Researcher: The target is a bacterial cupin type-2 domain-containing protein: MKNLFDKKNIDWSKEISEILATGSNVRVERIVSTGQSSPKDFWYDQEEFEWVCVIQGEGIIDWADGARRTLKVGDWVLISPHEKHRVSSTTKEPPCIWLAFFWKE

The starting nanobody, numbered sequentially along its chain: EVQLQESGGGLVQAGGSLRLSCAASGSISKYYVMGWYRQAPGKQREVVAVIYSGGSTNYVDSVKGRFTISRDNAKNTVYLQMNSLKPEDTAVYYCNVSKTHRLEGDEWGKGTLVTVSS

Predicted starting complex, target first:
């Protein structure tokens, strides 16, 4: 039985992303952060839609326009293509687990 | 998994140009994001440029307009054209590929040294 809360694939030195499923234009990732944040002075500007939910711990997403969202367990956001964003904080104990869906039109 | 080998580094005067290459031992077409990173002595490794599987590119602000990332899937190679080089660009440059959205992903190269003299 597969479980999103499985403690496997945790690396305390870096963020780990695991592909759970793929389709023609979609990818599902399980992402485990252990206190990591996005690269300094870099805004993600990705090609895909991203629907992302926090299922354990907490994470903070910043947008280039100054918006900020603290995502707690059960919180989610939809990020549109080229919407500039970054993760400014994640919890280490417990690890922050994200469930993310990436797709193109 | 692939193995990555960077080349094209060296000593260059400020204002000059270099072209870095990152040759992969196998197909790079399955990777979602590929990129160049650099580490100056005593500093943390930082992202320089990334190219996504669909061809979109993204750069750290300090290199915009001066650096261009590109790829050739037939040659399994990612390039970084570096123009108008400055002494602060001096670093070891690494390439990286990822099957996920994560920038510092599955495989790293061994690095190539770029030194920009004033």
């Amino acid at each position: 039985m597969k479980n999103l809360f499985d403690k496997k694939n945790i690396d305390w030195s870096k963020e780990i992303s695991e592909i759970l499923a793929t389709g023609s234009n979609v990818r599902v990732e399980r992402i485990v952060s252990t206190g990591q944040s996005s690269p300094k002075d870099f805004w993600y500007d990705q090609e895909e839609f991203e629907w992302v939910c926090v299922i354990q711990g907490e994470g903070i997403i910043d947008w280039a326009d100054g918006a900020r969202r603290t995502l707690k367990v059960g919180d989610w956001v939809l990020i549109s293509p080229h919407e500039k964003h970054r993760v400014s904080s994640t919890t280490k104990e417990p690890p922050c687990i994200w469930l993310a869906f990436f797709w193109k039109e | 998994e692939v193995q990555l080998q960077e080349s094209g580094g060296g000593l260059v005067q400020a204002g000059g140009s270099l072209r870095l290459s990152c040759a992969a031992s196998g197909s790079i077409s399955k990777y979602y994001v590929m990129g160049w990173y650099r580490q100056a002595p005593g500093k943390q490794r930082e992202v320089v440029a990334v190219i996504y599987s669909g061809g979109s590119t993204n750069y750290v602000d300090s290199v915009k307009g001066r650096f261009t990332i590109s790829r050739d899937n037939a040659k399994n190679t990612v390039y970084l054209q570096m123009n108008s080089l400055k002494p602060e660009d001096t670093a070891v440059y690494y390439c990286n590929v990822s099957k996920t959205h994560r920038l510092e992903g599955d495989e790293w190269g061994k690095g190539t040294l770029v030194t920009v003299s004033s």

Modeller: All structures and outcomes here are computed predictions about the interface, not measurements.

Researcher: The binder's H101, in CDR3, hydrogen-bonds to the target's E29 through backbone and side chain, and touches I31 and F102. What does H101F do?

Modeller: Predicted affinity is essentially unchanged. Phenylalanine keeps the backbone bond and meets the target's Y44 and F102, perhaps offsetting the lost side-chain bond. The starting sequence remains the working design.

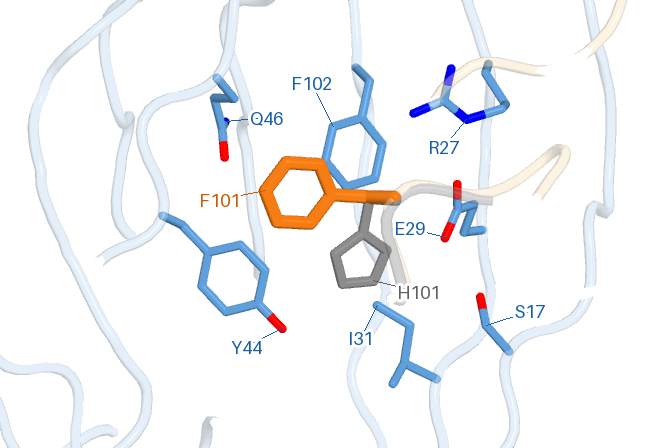
H101F near the target's E29, Y44 and F102, with the old side chain gray, the new orange and target residues blue. In every panel, a dashed line is a polar contact in that particular model; the discussion ignores those that don't recur across predictions.

Researcher: In the same loop, T100 rests against the target's S17, I19 and E29, and L103 against F42 and Y44. What about T100Y+L103A?

Modeller: A large predicted loss, with no reliable binding arrangement. Tyrosine may crowd its site, or alanine may leave the aromatic rings uncovered.

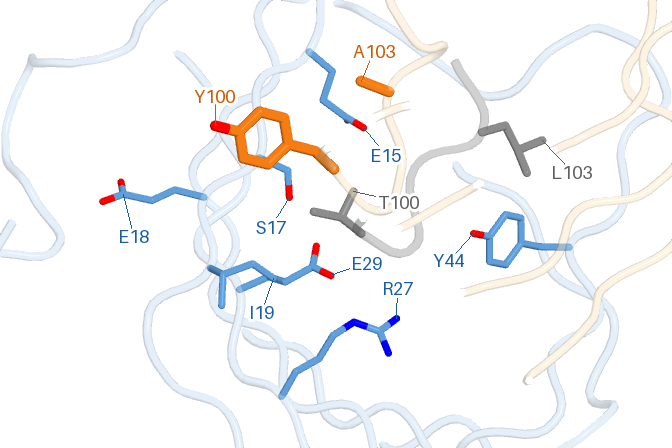
T100Y+L103A near the target's S17, I19, E29 and Y44.

Researcher: N58, in CDR2, touches the target's F42 and hydrogen-bonds to the W43 backbone. And N58R?

Modeller: It is predicted to destabilize the complex greatly, leaving the pose uncertain. A positive charge may sit poorly near the target's K84.

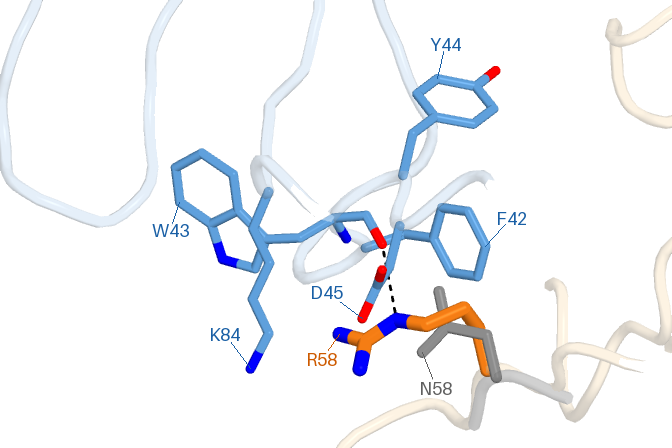
N58R beside the target's F42, W43 and K84.

Researcher: Y32+N58 span two loops: Y32, in CDR1, lies against the target's R27 and hydrogen-bonds to E48, while N58 meets F42 and W43. How does Y32R+N58L fare?

Modeller: It is predicted to bind far more weakly, without a trustworthy pose. Arginine might repel R27, and leucine's side chain cannot hydrogen-bond, but either could be responsible.

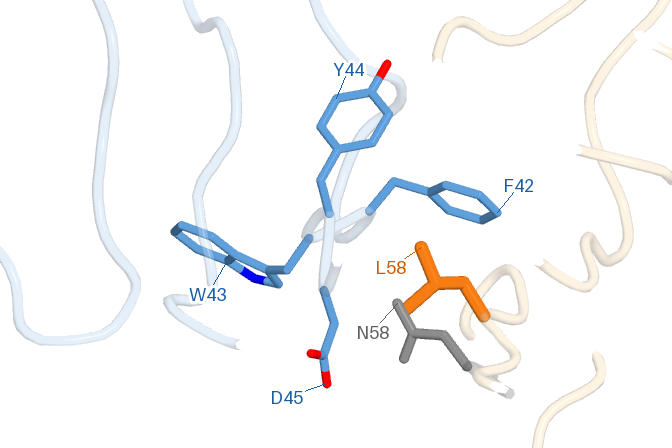
N58L beside the target's F42 and W43.

Researcher: Y52 contacts the target's Q46 and E47, while R102 lies along E15 and bonds to its backbone. What follows from Y52I+R102M?

Modeller: Predicted affinity decreases sharply, and no dependable pose emerges. Both replacements remove polar groups facing an acidic surface, which may explain it.

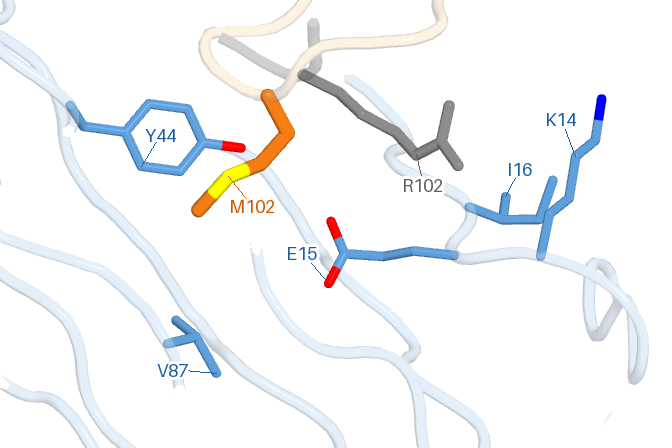
R102M, laid onto the earlier design's pose, near the target's E15 and Y44.

Researcher: Y59 only grazes the target's F42, and T100 sits by S17, I19 and E29. What of Y59L+T100Q?

Modeller: A predicted loss. Glutamine keeps those neighbours and bonds to the S17 backbone, while leucine makes no lasting contact. The binder's Y32 loses its bond to E48, so the interface may shift unfavorably.

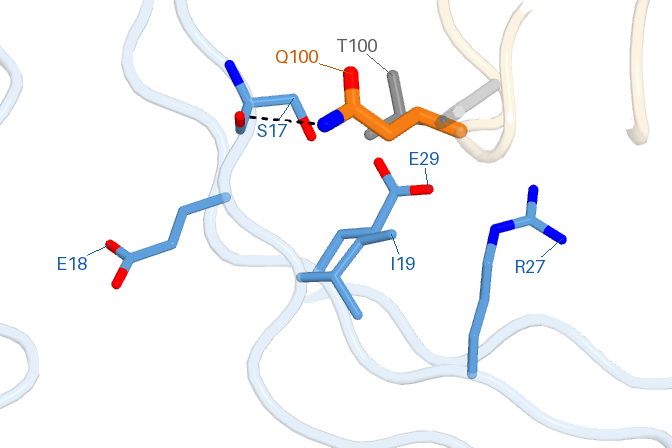
T100Q among the target's S17, I19 and E29.

Researcher: The backbone of G54, in CDR2, hydrogen-bonds to the target's E47. What happens with G54V?

Modeller: The design is predicted to bind more weakly. Valine touches the target's E47 and K104, but the binder's positions 54 and 55 lose their backbone bonds to E47, and Y52 loses its contacts. A side chain here probably displaces the loop.

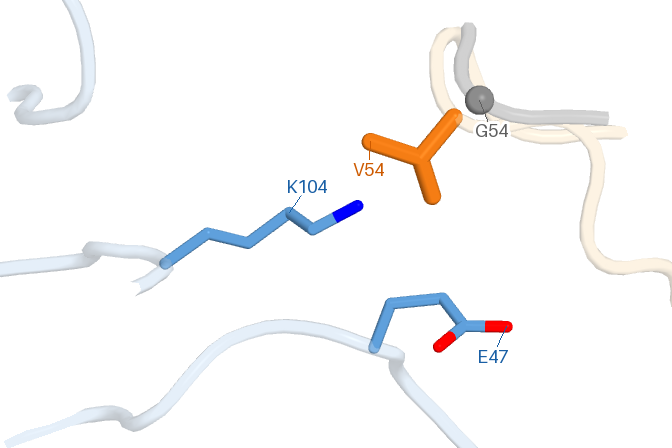
G54V beside the target's E47 and K104.

Researcher: Back to H101, against the target's E29, I31 and F102. What does H101S give?

Modeller: A predicted gain, and this becomes the working design. Serine keeps both bonds to E29 and the F102 contact, while the binder's R102 now reaches I31. A smaller polar side chain seemingly preserves the bonding while making room.

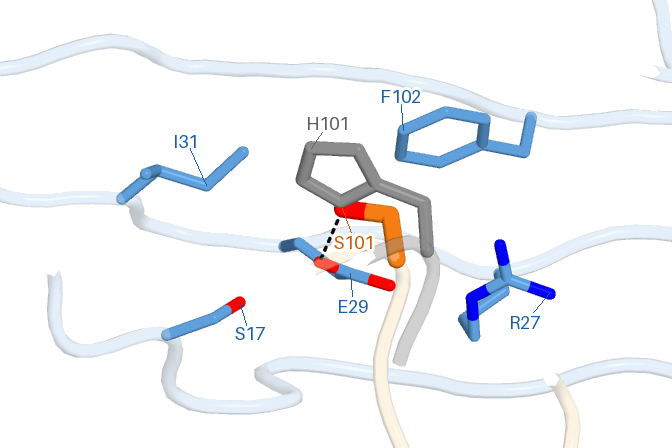
H101S near the target's E29, I31 and F102.

Researcher: V50 touches the target's F42, and T100 now meets just S17 and I19. How about V50L+T100D?

Modeller: That pair is predicted to destabilize the complex severely, and the pose is unresolved. Leucine may crowd F42, or aspartate may be repelled by the target's nearby E29.

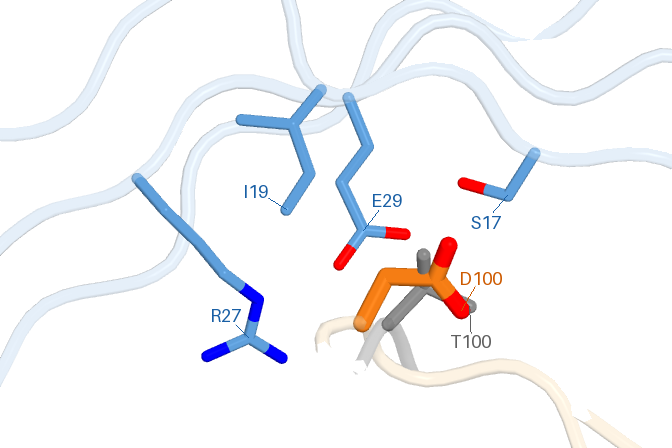
T100D near the target's S17, I19 and E29.

Researcher: E104, in CDR3, has no consistent target contact. Does E104Y matter?

Modeller: No appreciable change is predicted, so it is not kept. Tyrosine only brushes the target's K14 and P39, probably too lightly to count.

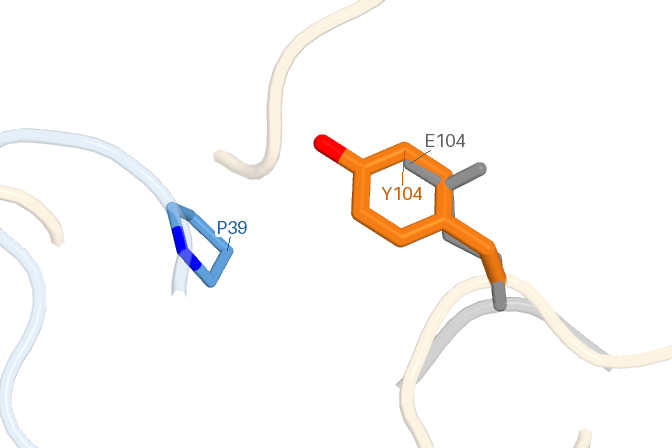
E104Y near the target's P39.

Researcher: Y32 leans on the target's R27, and T100 on S17 and I19. What about Y32H+T100N?

Modeller: Predicted affinity decreases steeply. Histidine hydrogen-bonds to R27 and E48, and asparagine to the S17 backbone, but the I19 contact disappears, as do framework contacts with the target's D41. The added bonds apparently cannot compensate.

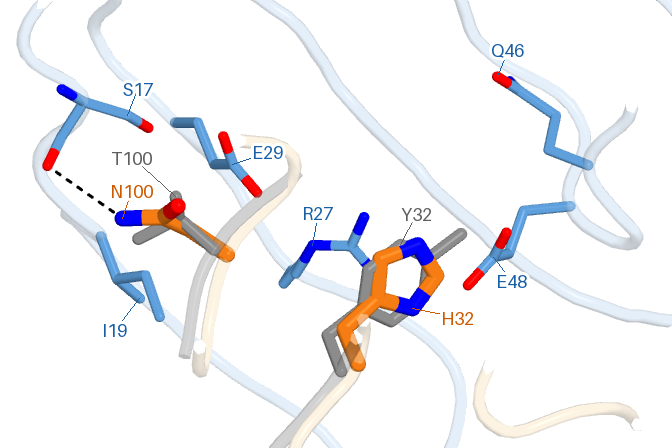
Y32H+T100N near the target's S17, I19, R27 and E48.

Researcher: N58 meets the target's F42 and W43, and L103 covers F42 and Y44. And N58L+L103N?

Modeller: A large predicted loss, with no credible pose. Asparagine plausibly suits the aromatic patch poorly, though N58L, which also appears in an earlier loss, could be the cause.

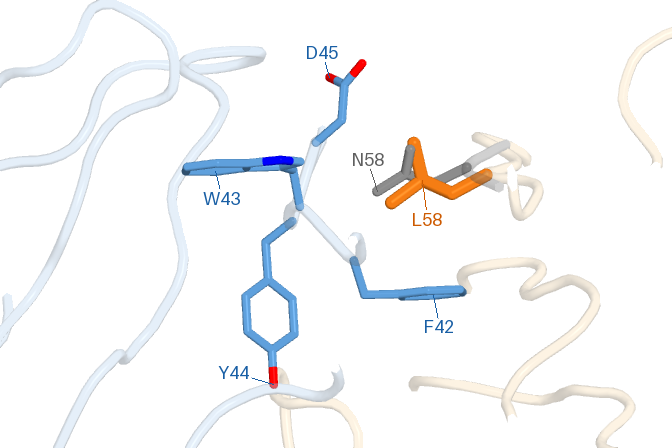
N58L near the target's F42, W43 and Y44.

Researcher: G54 bonds to the target's E47, while S101 bonds to E29 and touches F102. What does G54K+S101G do?

Modeller: It is predicted to bind much more weakly. Lysine keeps the backbone bond but lies against the target's like-charged K104. Glycine loses both E29 bonds, suggesting that smallness alone is insufficient at 101, though the effects cannot be separated.

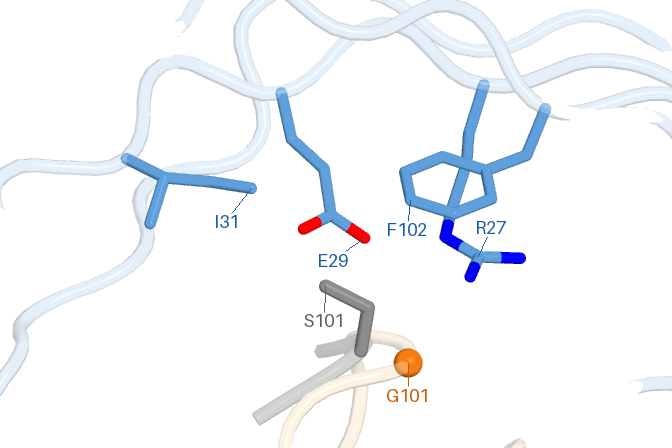
S101G near the target's R27, E29 and F102.

Researcher: With Y32 against the target's R27 and G54 bonded to E47, how does Y32R+G54S turn out?

Modeller: Predicted affinity decreases greatly. Arginine forms a salt bridge with the target's E48 but sits close to positive R27. Serine hardly reaches E47, and the binder's positions 54 and 56 lose backbone bonds to it. Repulsion and loop displacement may both contribute.

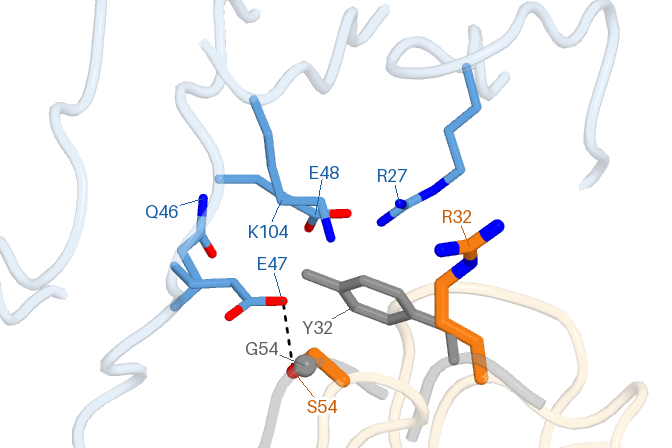
Y32R+G54S near the target's R27, E47 and E48.

Researcher: D106, in CDR3, forms a salt bridge with the target's K14. What about D106N?

Modeller: Predicted binding stays about level, and the working design stands. Asparagine hydrogen-bonds to K14 instead, so the charge seems dispensable.

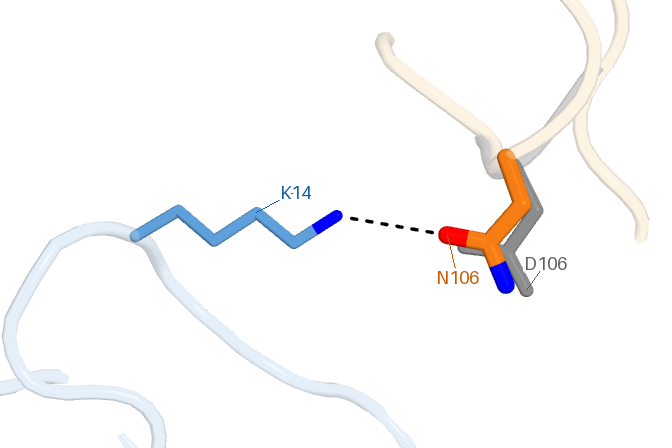
D106N beside the target's K14.

Researcher: V33, in CDR1, makes no stable target contact, and N58 still meets F42 and W43. What comes of V33L+N58E?

Modeller: The pair is predicted to stabilize the complex, and both replacements carry forward. Glutamate touches F42 and forms a salt bridge with the target's K84, despite acidic D45 nearby. The binder's Y52 gains a bond to the D45 backbone. These contacts may explain the gain, though leucine, still out of contact, could help indirectly.

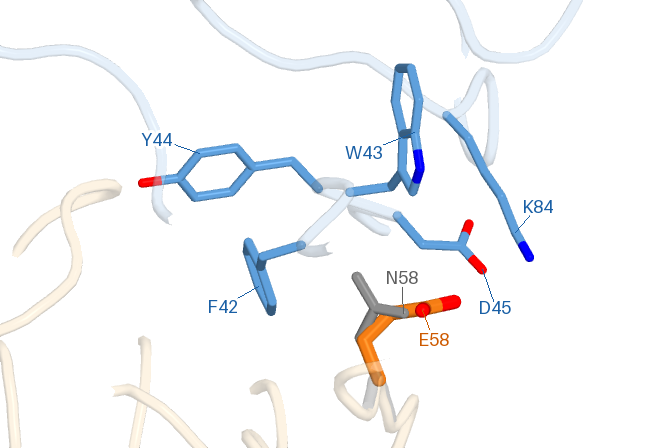
N58E among the target's F42, D45 and K84.

Researcher: S53, in CDR2, just skims the target's E47, while E58 meets F42, D45 and K84. And S53D+E58W?

Modeller: Predicted affinity increases, so both join the working design. Aspartate forms a salt bridge with the target's K104, although close to E48. Tryptophan lies against D41 and F42 and bonds to the D41 backbone. The binder's S56 gains a bond to H82. Together these seem to outweigh losing the K84 bridge and the backbone bonds from G54 and G55 to E47.

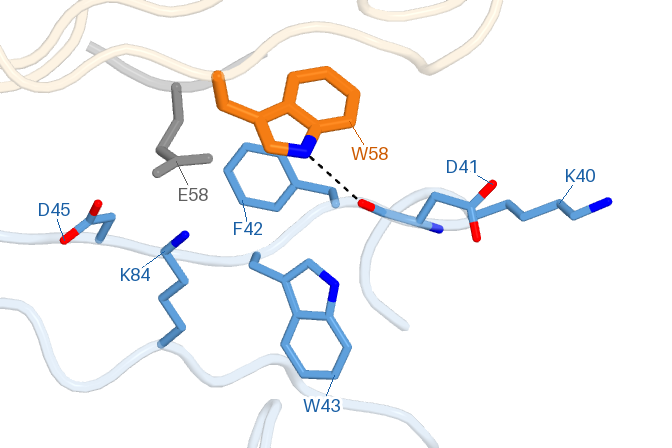
E58W beside the target's D41, F42 and K84.

Researcher: T100 still rests on the target's S17 and I19. What does T100R do alone?

Modeller: It brings a large predicted loss. Arginine bonds to S17 and reaches I19, R27 and E29, but the binder's Y32 leaves R27 and Y52 loses its D45 bond. The long side chain probably pushes the interface out of place.

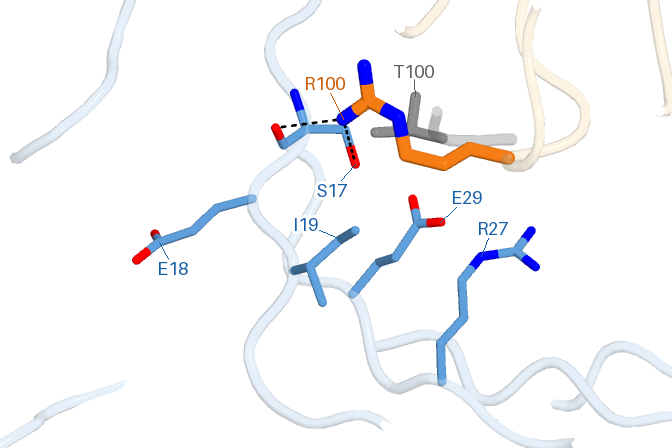
T100R among the target's S17, I19, R27 and E29.

Researcher: Which design is best overall?

Modeller: The one carrying V33L+S53D+N58W+H101S, a large predicted gain over the start, with a confidently modelled interface: EVQLQESGGGLVQAGGSLRLSCAASGSISKYYLMGWYRQAPGKQREVVAVIYDGGSTWYVDSVKGRFTISRDNAKNTVYLQMNSLKPEDTAVYYCNVSKTSRLEGDEWGKGTLVTVSS

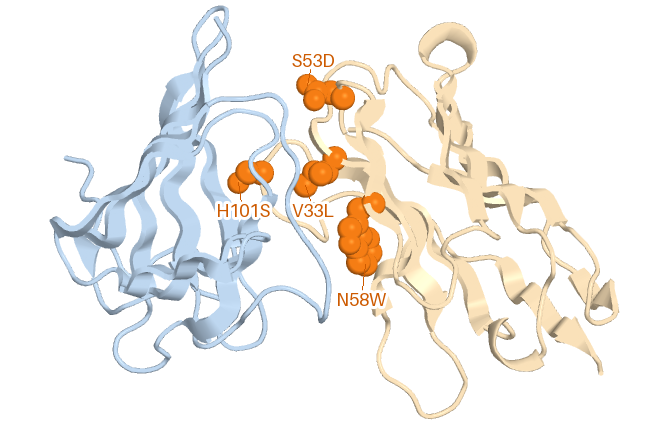
The final complex, with the target pale blue, the binder pale orange and side chains that differ from the start as orange spheres.

Researcher: What does this target want from a binder?

Modeller: In CDR3, the predictions favor threonine at 100 against the target's S17 and I19, and a small hydrogen-bonding residue at 101 for E29. They favor nonpolar cover for the target's F42, supplied by the binder's V50, W58 and L103. In CDR2, they favor Y52 along the target's Y44 to Q46, S56 bonding to E47 and H82, and aspartate at 53 facing K104, though D53 and W58 are only seen together. The binder's Y32 and R102 look worth keeping, on evidence from paired replacements alone.

They disfavor arginine at 58 or 100 and valine at 54. More tentatively, every other replacement of T100 or G54 also accompanies a predicted loss. Extra hydrogen bonds seem to help little when they disturb the surrounding fit.